# Reshaping a minibinder against uroporphyrinogen-III synthase

A phenylalanine set in a loop between a serine and a lysine marks the site considered here on uroporphyrinogen-III synthase from Hydrogenimonas. Other phenylalanines and isoleucines join it to form a nonpolar patch with charged neighbours.

Target sequence: MGIENIPPIYLLSPTPKSGVRHLPMIKFKTIPQDIDFNKFDGLIITSKQGVLALDEISCGKWKTLPVAAIGESTAKEVKNHGGKVIFIASSAYGDVLAHELALSFKGFRWLYPRPKVVVSKIAADLKNSGIKVEEKIIYETSCVKYDNTSKPCSGAVLIFTSPSVVKCFFENFSWDDSWKAVSLGKKTAAVFPDHIKTEIAPTTSIDESIKFSENLIYD

Starting 88-residue minibinder: MSKEYELNFFSKMSPEQRKEFFKALNKLSDKYGGDSELRLKPKKPSKEDPDGPKWVMTVSPDSPPDFIKEFKEILKEAEKKVEEEEKQ

In silico complex, binder last:
């Protein structure tokens, strides 16, 4: 295959990256909430979308509270949006986070802004932990709808960034055997139909998964 | 490299003392535009000092000297209040 016939790479995440084609599969719908941040001593943030939705509905007022982040990736997103990360859980599990918050922040009243549907155990672990936490549902995920004019090119490499992206992709398109699937992580790969093989990127970084996908083209 | 400050008094703080402590830290961070990150971290246990301090505060390595001075004053004031409560 010559250089002129390099297959296109599509990123299916909600946000684009330069150098690849963008075909978002999911979108977020912010759910307005009236939040009195003065009732709380801190924020528990477990996802990037929680930061984005909270920033939208509060016009940045959430920044008055210190943040406990589930992990380093989430902490980076909070800082990128002007937040103050005071604590990061030692591992990205809800029971670990809850235990550490109970030990280090006795008496704190926590706000946990969350999606309408939480597929992990994090919400249940926080709810059952004995820390003082109030949940606020501030966004939900839905599939972007496309017609056939948006179908990826034959021979394309498609980067799937979450289980929801996979599910929404198959709501829009039938699989074309000329495509190559790249999944960010084992959880994303696990939701593919049994007859479709997916390569698992060695990282959850979108930038690194693009590099991985480029290398697959030349194999 | 982040600078680490041991918080020997932290485990002894009441819930109200902790709220005041973090409020003071939050105000300090805002005074300097949020450019200097303060982060509470558990200290790893060691065989040499298994009963030693369990918490450290890390401070961004590029923090201004006046920020560090004010931060240390907050630490000293918090420690003093904990010691005063223990005497009562």
């Amino acid at each position: 295959m010559g250089i002129e016939n390099i297959p296109p790479i599509y990123l299916l995440s909600p946000t684009p990256k330069s150098g690849v084609r963008h075909l978002p599969m999911i979108k977020f719908k912010t759910i307005p909430q009236d939040i009195d941040f003065n009732k709380f001593d801190g924020l528990i943030i477990t996802s990037k979308q929680g930061v984005l939705a909270l920033d939208e509905i509060s016009c940045g007022k959430w920044k008055t509270l210190p943040v406990a982040a589930i992990g380093e990736s989430t902490a980076k997103e909070v800082k990128n949006h002007g937040g103050k990360v005071i604590f990061i859980a030692s591992s990205a599990y809800g029971d670990v986070l809850a235990h550490e918050l109970a030990l280090s922040f006795k008496g704190f009243r926590w706000l946990y802004p969350r999606p309408k549907v939480v597929v992990s155990k994090i919400a249940a672990d926080l709810k059952n932990s004995g820390i003082k936490v109030e949940e606020k549902i501030i966004y939900e995920t839905s599939c972007v709808k496309y017609d056939n004019t948006s179908k990826p090119c034959s021979g394309a490499v498609l980067i799937f960034t979450s289980p929801s992206v996979v599910k929404c992709f198959f709501e829009n398109f039938s699989w074309d055997d000329s495509w190559k699937a790249v999944s960010l992580g084992k959880k994303t790969a696990a939701v593919f139909p049994d007859h479709i093989k997916t390569e698992i990127a060695p990282t959850t970084s979108i930038d690194e998964s693009i590099k991985f996908s480029e290398n697959l083209i030349y194999d | 490299m982040s600078k680490e400050y041991e918080l020997n008094f932290f485990s002894k703080m009441s819930p109200e003392q902790r709220k005041e402590f973090f409020k003071a830290l939050n105000k300090l961070s805002d005074k300097y535009g949020g450019d200097s990150e303060l982060r509470l971290k558990p200290k790893k246990p060691s065989k040499e000092d298994p009963d030693g301090p369990k918490w450290v505060m890390t401070v961004s390595p590029d923090s201004p000297p006046d920020f560090i001075k004010e931060f240390k004053e907050i630490l000293k004031e918090a420690e003093k209040k904990v010691e005063e409560e223990e005497k009562q």

All structures and binding effects described here are computed, and only experiments could confirm them. Each mutant carries changes to the binder and is compared with the current lead, initially the starting design.

## Lys19→Leu

The Lys19→Leu mutant is predicted to lose affinity. Lys19, in the binder's first helix, forms a salt bridge with target Asp41, hydrogen-bonds to the Gly107 backbone and rests against Phe108. Leucine would remove a positive charge near target Arg109, but it cannot make the polar contacts, which probably matter more. No reliable complex emerges, and lysine stays.

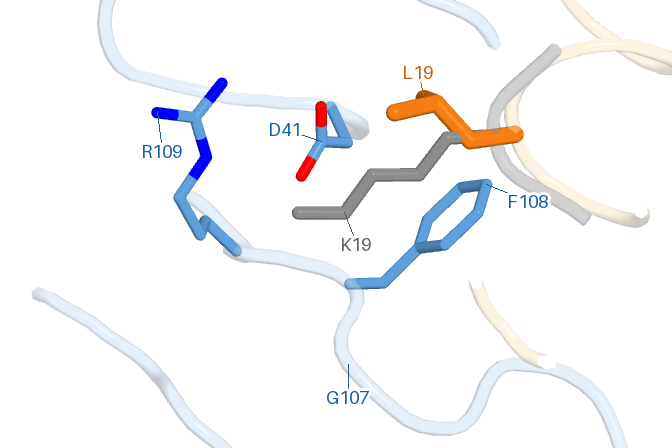
Lys19→Leu beside target Asp41, Gly107, Phe108 and Arg109, with the old side chain gray, the new one orange and target residues blue. Throughout, dashed lines are the polar contacts of just the one model drawn; a bond that most other predictions lack is treated as absent in the text.

## Asp30→Ala

With Asp30→Ala, interaction with the target is expected to be disfavoured. Asp30, farther along the same helix, pairs with target Lys84. Alanine has neither the charge nor the reach for this salt bridge, a plausible reason why the mutant cannot be placed with confidence. The change is dropped.

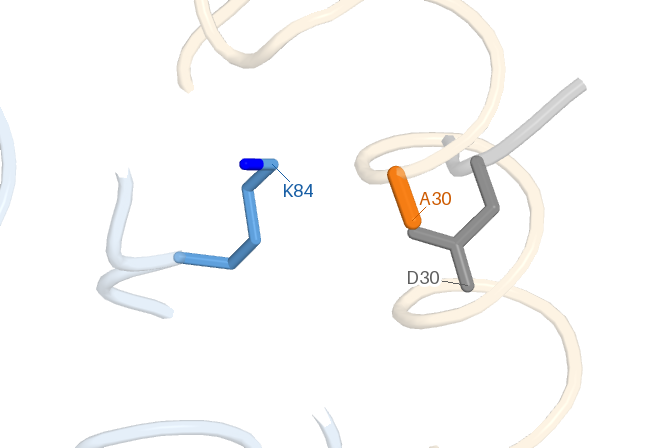
Asp30→Ala beside target Lys84.

## Leu38→Met

Leu38→Met is predicted to be affinity-lowering. Leu38, in the binder's second strand, only grazes target Val85 and Ile86, and the mutant's placement is uncertain. Such slight contacts do not explain the loss. Leucine is retained.

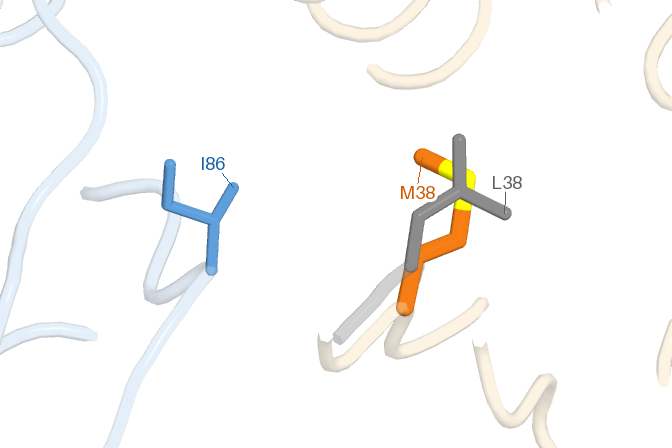
Leu38→Met beside target Ile86.

## Glu37→Gln + Met57→Phe

This double mutant loses predicted affinity. Binder loop residue Glu37 forms a salt bridge with target Lys79, while Met57, in the third strand, brushes target Ile86. Glutamine removes the charge and phenylalanine adds rigid bulk. No dependable complex results, and either change could be responsible. Neither is kept.

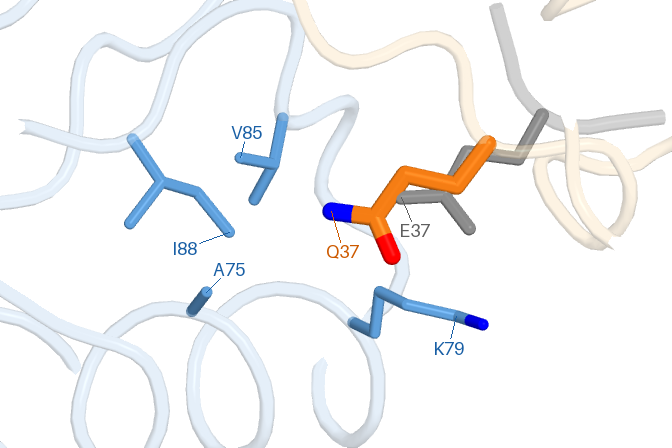
Glu37→Gln with target Ala75, Lys79, Val85 and Ile88.

## Glu37→Ser

Under Glu37→Ser, binding is computed to be disfavoured. Short, neutral serine cannot replace the salt bridge to target Lys79, and the binding mode is unresolved. Glutamine also lacks the charge, so both results are consistent with a need for an acidic group here. The starting design remains the current lead.

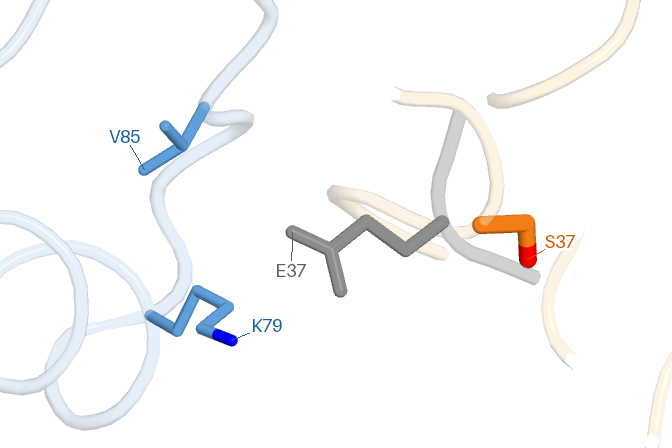
Glu37→Ser, laid onto the earlier design's pose, with target Lys79 and Val85.

## Ser29→Glu

Ser29→Glu is modelled as affinity-lowering. Ser29, in the binder's first helix, lies just within reach of target Lys84. Glutamate could in principle pair with that lysine, but no convincing bound arrangement appears. The contacts leave the loss unexplained, and serine stays.

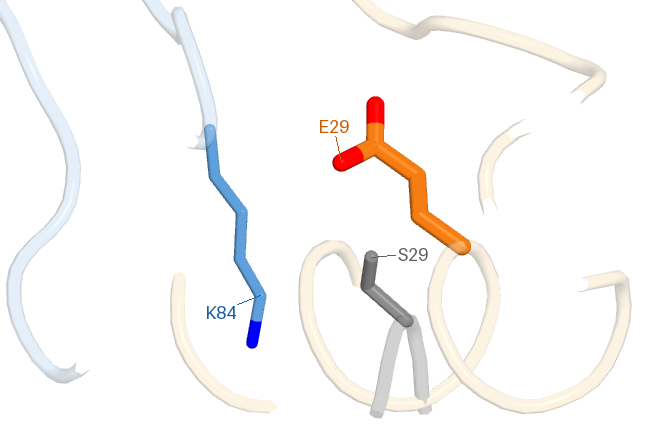
Ser29→Glu beside target Lys84.

## Phe10→Thr + Leu38→Met

The mutant with both changes is expected to lose affinity. Phe10, in a binder loop, leans on target Ser104, and threonine offers less surface for that contact. Leu38 skims target Val85 and Ile86. The new complex is poorly defined, and since Leu38→Met is unfavourable alone, the loss cannot be assigned to threonine. Both changes are discarded.

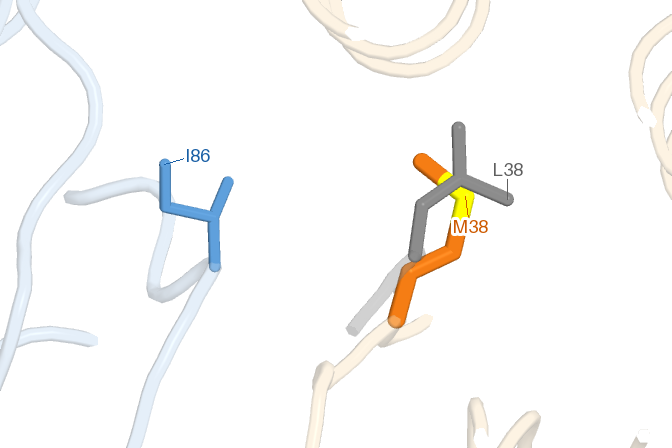
Leu38→Met in the double mutant, beside target Ile86.

## Arg18→Gln

With Arg18→Gln, interaction with the target is predicted to be strongly favoured. Arg18, in the binder's first helix, hydrogen-bonds to the backbone of target Leu103 and Ser104, but it also lies against target Lys106, bringing like charges together.

Neutral glutamine still touches Lys106 and now hydrogen-bonds to its backbone. The backbones of binder Ser11 and Met13 also gain hydrogen bonds to this lysine, while binder Leu40 loses contact with target Phe87. Relief of repulsion probably lets the lysine settle against the binder's loop. This mutant becomes the current lead.

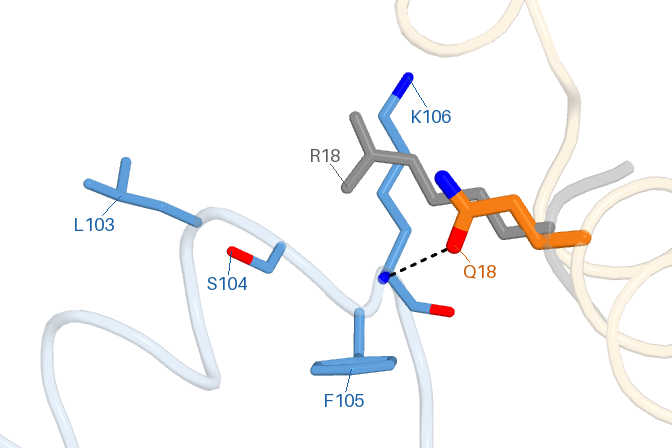
Arg18→Gln with target Leu103, Ser104, Phe105 and Lys106.

## Asn26→Glu + Leu40→Phe

This pair is computed to be sharply affinity-lowering. In the current lead, helical Asn26 rests on target Pro66. Leu40, in the second strand, shares a backbone hydrogen bond with target Ile86 and contacts Phe105. A larger ring might disturb that pairing, or glutamate might fit poorly, but the mutant has no trustworthy pose and the effects cannot be separated. Neither change is kept.

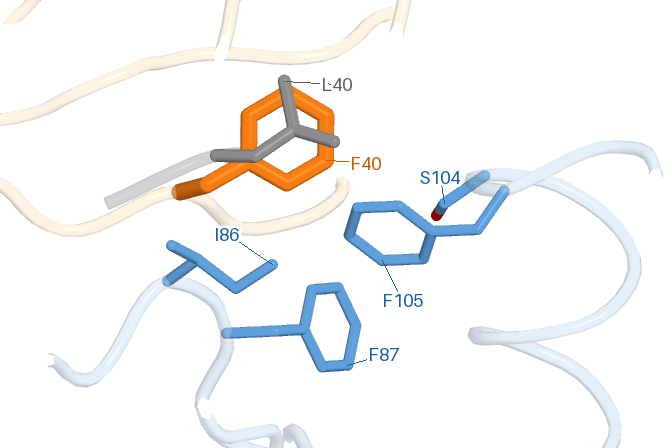
Leu40→Phe with target Ile86, Phe87, Ser104 and Phe105.

## Arg39→Ile

The Arg39→Ile mutant roughly keeps its predicted affinity. Arg39, in the binder's second strand, forms a salt bridge with target Glu72 and lies along Ile88. Isoleucine instead nestles against target Val85, Phe87 and Ile88.

Binder Lys41 takes over the bridge to Glu72, and binder Leu40 regains Phe87 and pairs its backbone with that of Ile88. Meanwhile, binder Lys19 and Phe22 lose their packing against target Asp41 and Ile86, respectively. Gains and losses appear to cancel, and the current lead keeps arginine.

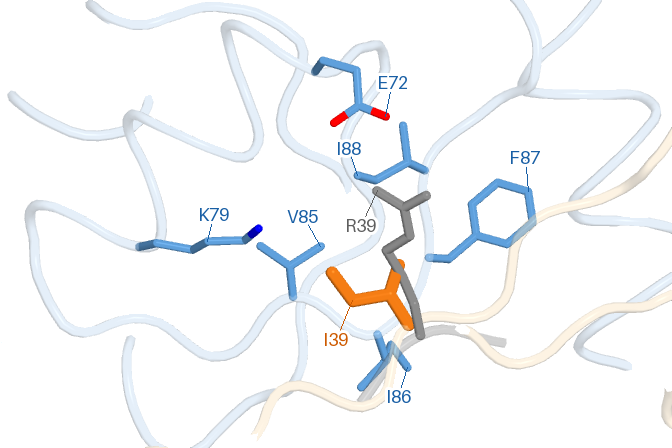
Arg39→Ile with target Glu72, Lys79, Val85, Ile86, Phe87 and Ile88.

## Ser36→Thr + Trp55→Phe

Under these changes, binding is expected to be favoured. Binder loop position 36 makes no persistent target contact as either serine or threonine. In the third strand, Phe55 rests on target Ser104 as tryptophan does, and binder Leu40 recovers its contact with target Phe87. The smaller ring may ease the fit, or threonine may steady the loop, but neither can be credited alone. Both join Gln18 in the current lead.

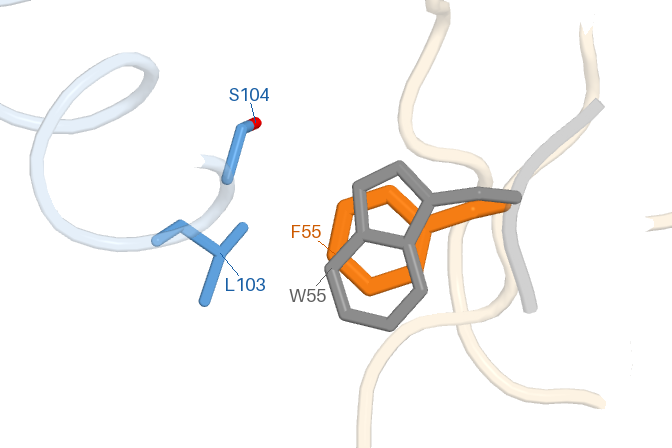
Trp55→Phe with target Leu103 and Ser104.

## Phe22→His + Asn26→Phe

This pair of changes in the first helix is predicted to be affinity-lowering. Phe22 sits against target Ile86, Phe105 and Phe108, whereas histidine gives up Ile86 and hydrogen-bonds to the target's Ser104 backbone. In the current lead, Asn26 hydrogen-bonds to target Lys84 and the Thr64 backbone. Phenylalanine offers only packing, against target Thr64, Leu65, Pro66 and Lys84.

Elsewhere, binder Leu40 exchanges target Phe87 for Ser104, binder Lys19 meets target Gly107, and binder Arg39 nears the like charge of target Lys79. Either change may mismatch the polarity of its surroundings, and neither is adopted.

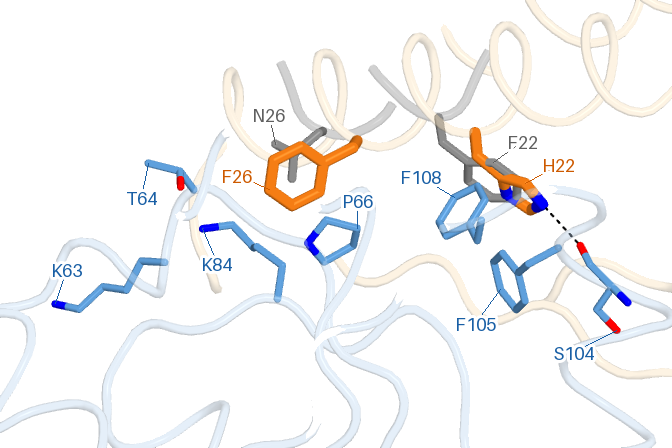
Phe22→His + Asn26→Phe with target Thr64, Pro66, Lys84, Ser104, Phe105 and Phe108.

## Lys19→Glu + Asn26→Glu

This mutant suffers a large loss of predicted affinity. Glutamate at binder position 19 would turn the salt bridge with target Asp41 into a repulsion. At position 26, it lacks the amide that can donate a hydrogen bond to the target's Thr64 backbone. Both may contribute, though no well-defined complex is available to show it. The current lead stands.

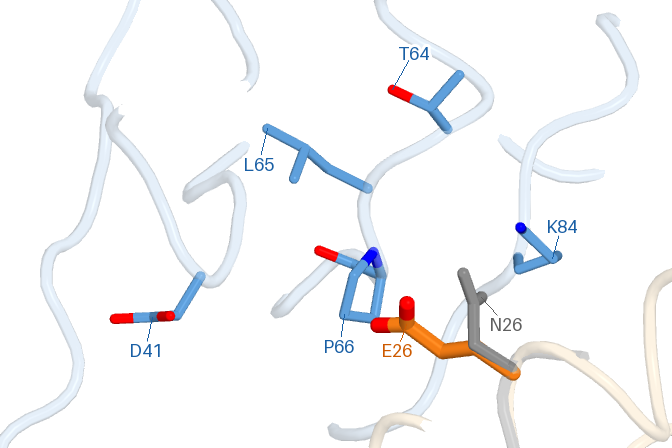
Asn26→Glu, laid onto the earlier design's pose, with target Asp41, Thr64, Leu65, Pro66 and Lys84.

## Pro42→Ile

With Pro42→Ile, modelled binding is essentially unaffected. Pro42, in the binder's second strand, touches target Phe87, and isoleucine keeps that contact while reaching target Glu100. Binder Leu40 also meets target Ser104. These gains may be offset as binder Ser11 loses its hydrogen bond to target Lys106 and binder Arg39 approaches target Lys79. Proline stays.

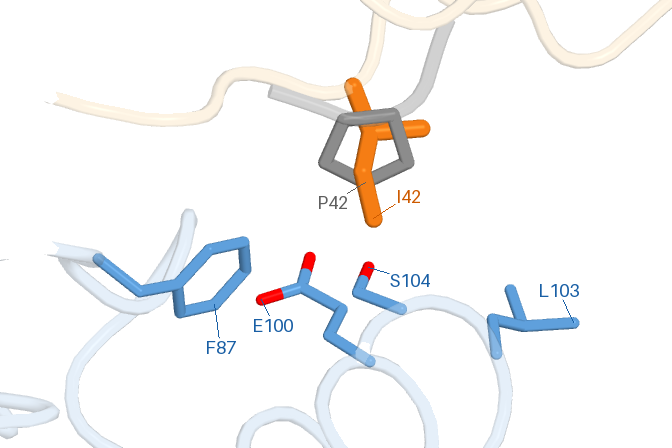
Pro42→Ile with target Phe87, Glu100, Leu103 and Ser104.

## Asn26→Phe

Asn26→Phe alone is computed to be affinity-lowering. The ring again spreads over target Thr64, Leu65, Pro66 and Lys84, sacrificing the hydrogen bonds to Thr64 and Lys84. With other contacts unchanged, the likely lesson is that broader packing does not repay the lost polar bonds here. Asparagine is retained.

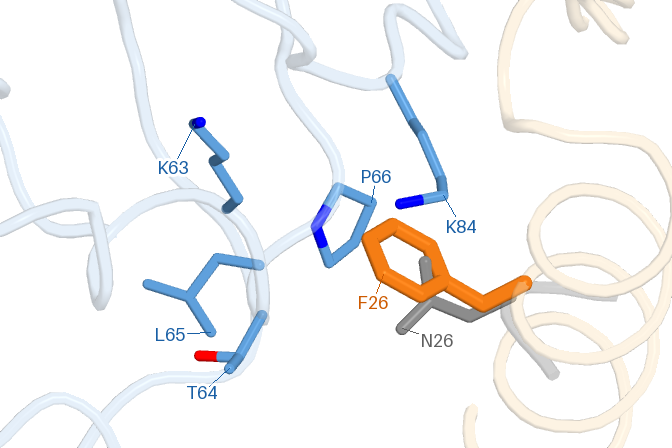
Asn26→Phe with target Lys63, Thr64, Leu65, Pro66 and Lys84.

## Phe22→His

The Phe22→His single mutant is predicted to lose affinity. Histidine keeps target Phe105 and Phe108 but again trades Ile86 for a hydrogen bond to the Ser104 backbone. Binder Leu40 shifts from target Phe87 to Ser104, binder Ser11 loses its bond to target Lys106, and binder Lys19 no longer packs against target Asp41. A smaller, more polar ring seems less suited to this nonpolar patch, and the change is dropped.

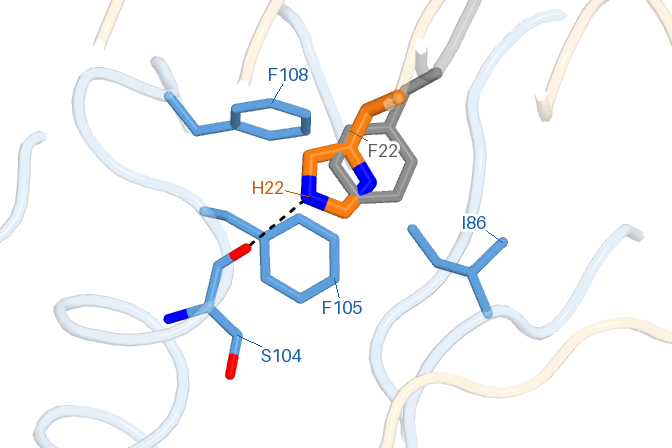
Phe22→His with target Ile86, Ser104, Phe105 and Phe108.

## Arg18→Gln + Ser36→Thr + Trp55→Phe

The best design overall carries these three changes. It is predicted to bind far better than the starting design, with a confidently modelled interface.

Final sequence: MSKEYELNFFSKMSPEQQKEFFKALNKLSDKYGGDTELRLKPKKPSKEDPDGPKFVMTVSPDSPPDFIKEFKEILKEAEKKVEEEEKQ

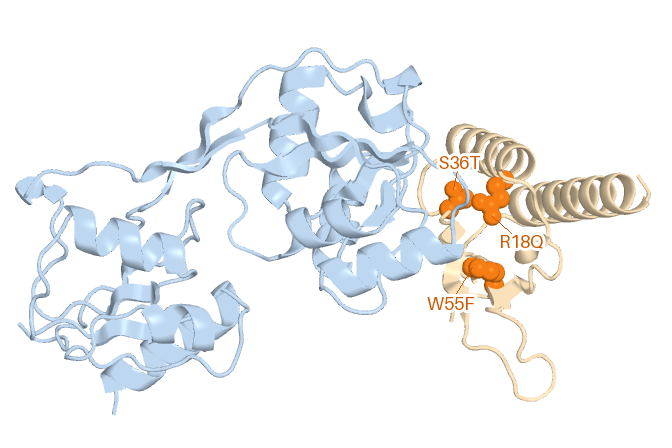
The final complex, with the target pale blue, the binder pale orange and the side chains that differ from the start as orange spheres.

## What the target asks of a binder

The predictions favour a nonpolar centre, with binder Phe22 against target Ile86, Phe105 and Phe108, and binder Leu40 against target Phe87 and Phe105 while its backbone pairs with Ile86. Around it they favour complementary charges: binder Lys19, Asp30 and Glu37 opposite target Asp41, Lys84 and Lys79, respectively. Neutral amides suit binder position 18, beside target Lys106, and position 26, beside target Thr64 and Lys84. Binder Thr36 and Phe55 are favoured as a pair, while positions 39 and 42 each accept isoleucine without clear gain.

The predictions argue against placing arginine at position 18 next to the target's lysine, removing the charges at 19, 30 or 37, putting histidine at 22, or trading the hydrogen bonds at 26 for bulk. They also disfavour glutamate at 29 and methionine at 38, so even a position with little target contact is not necessarily free to change.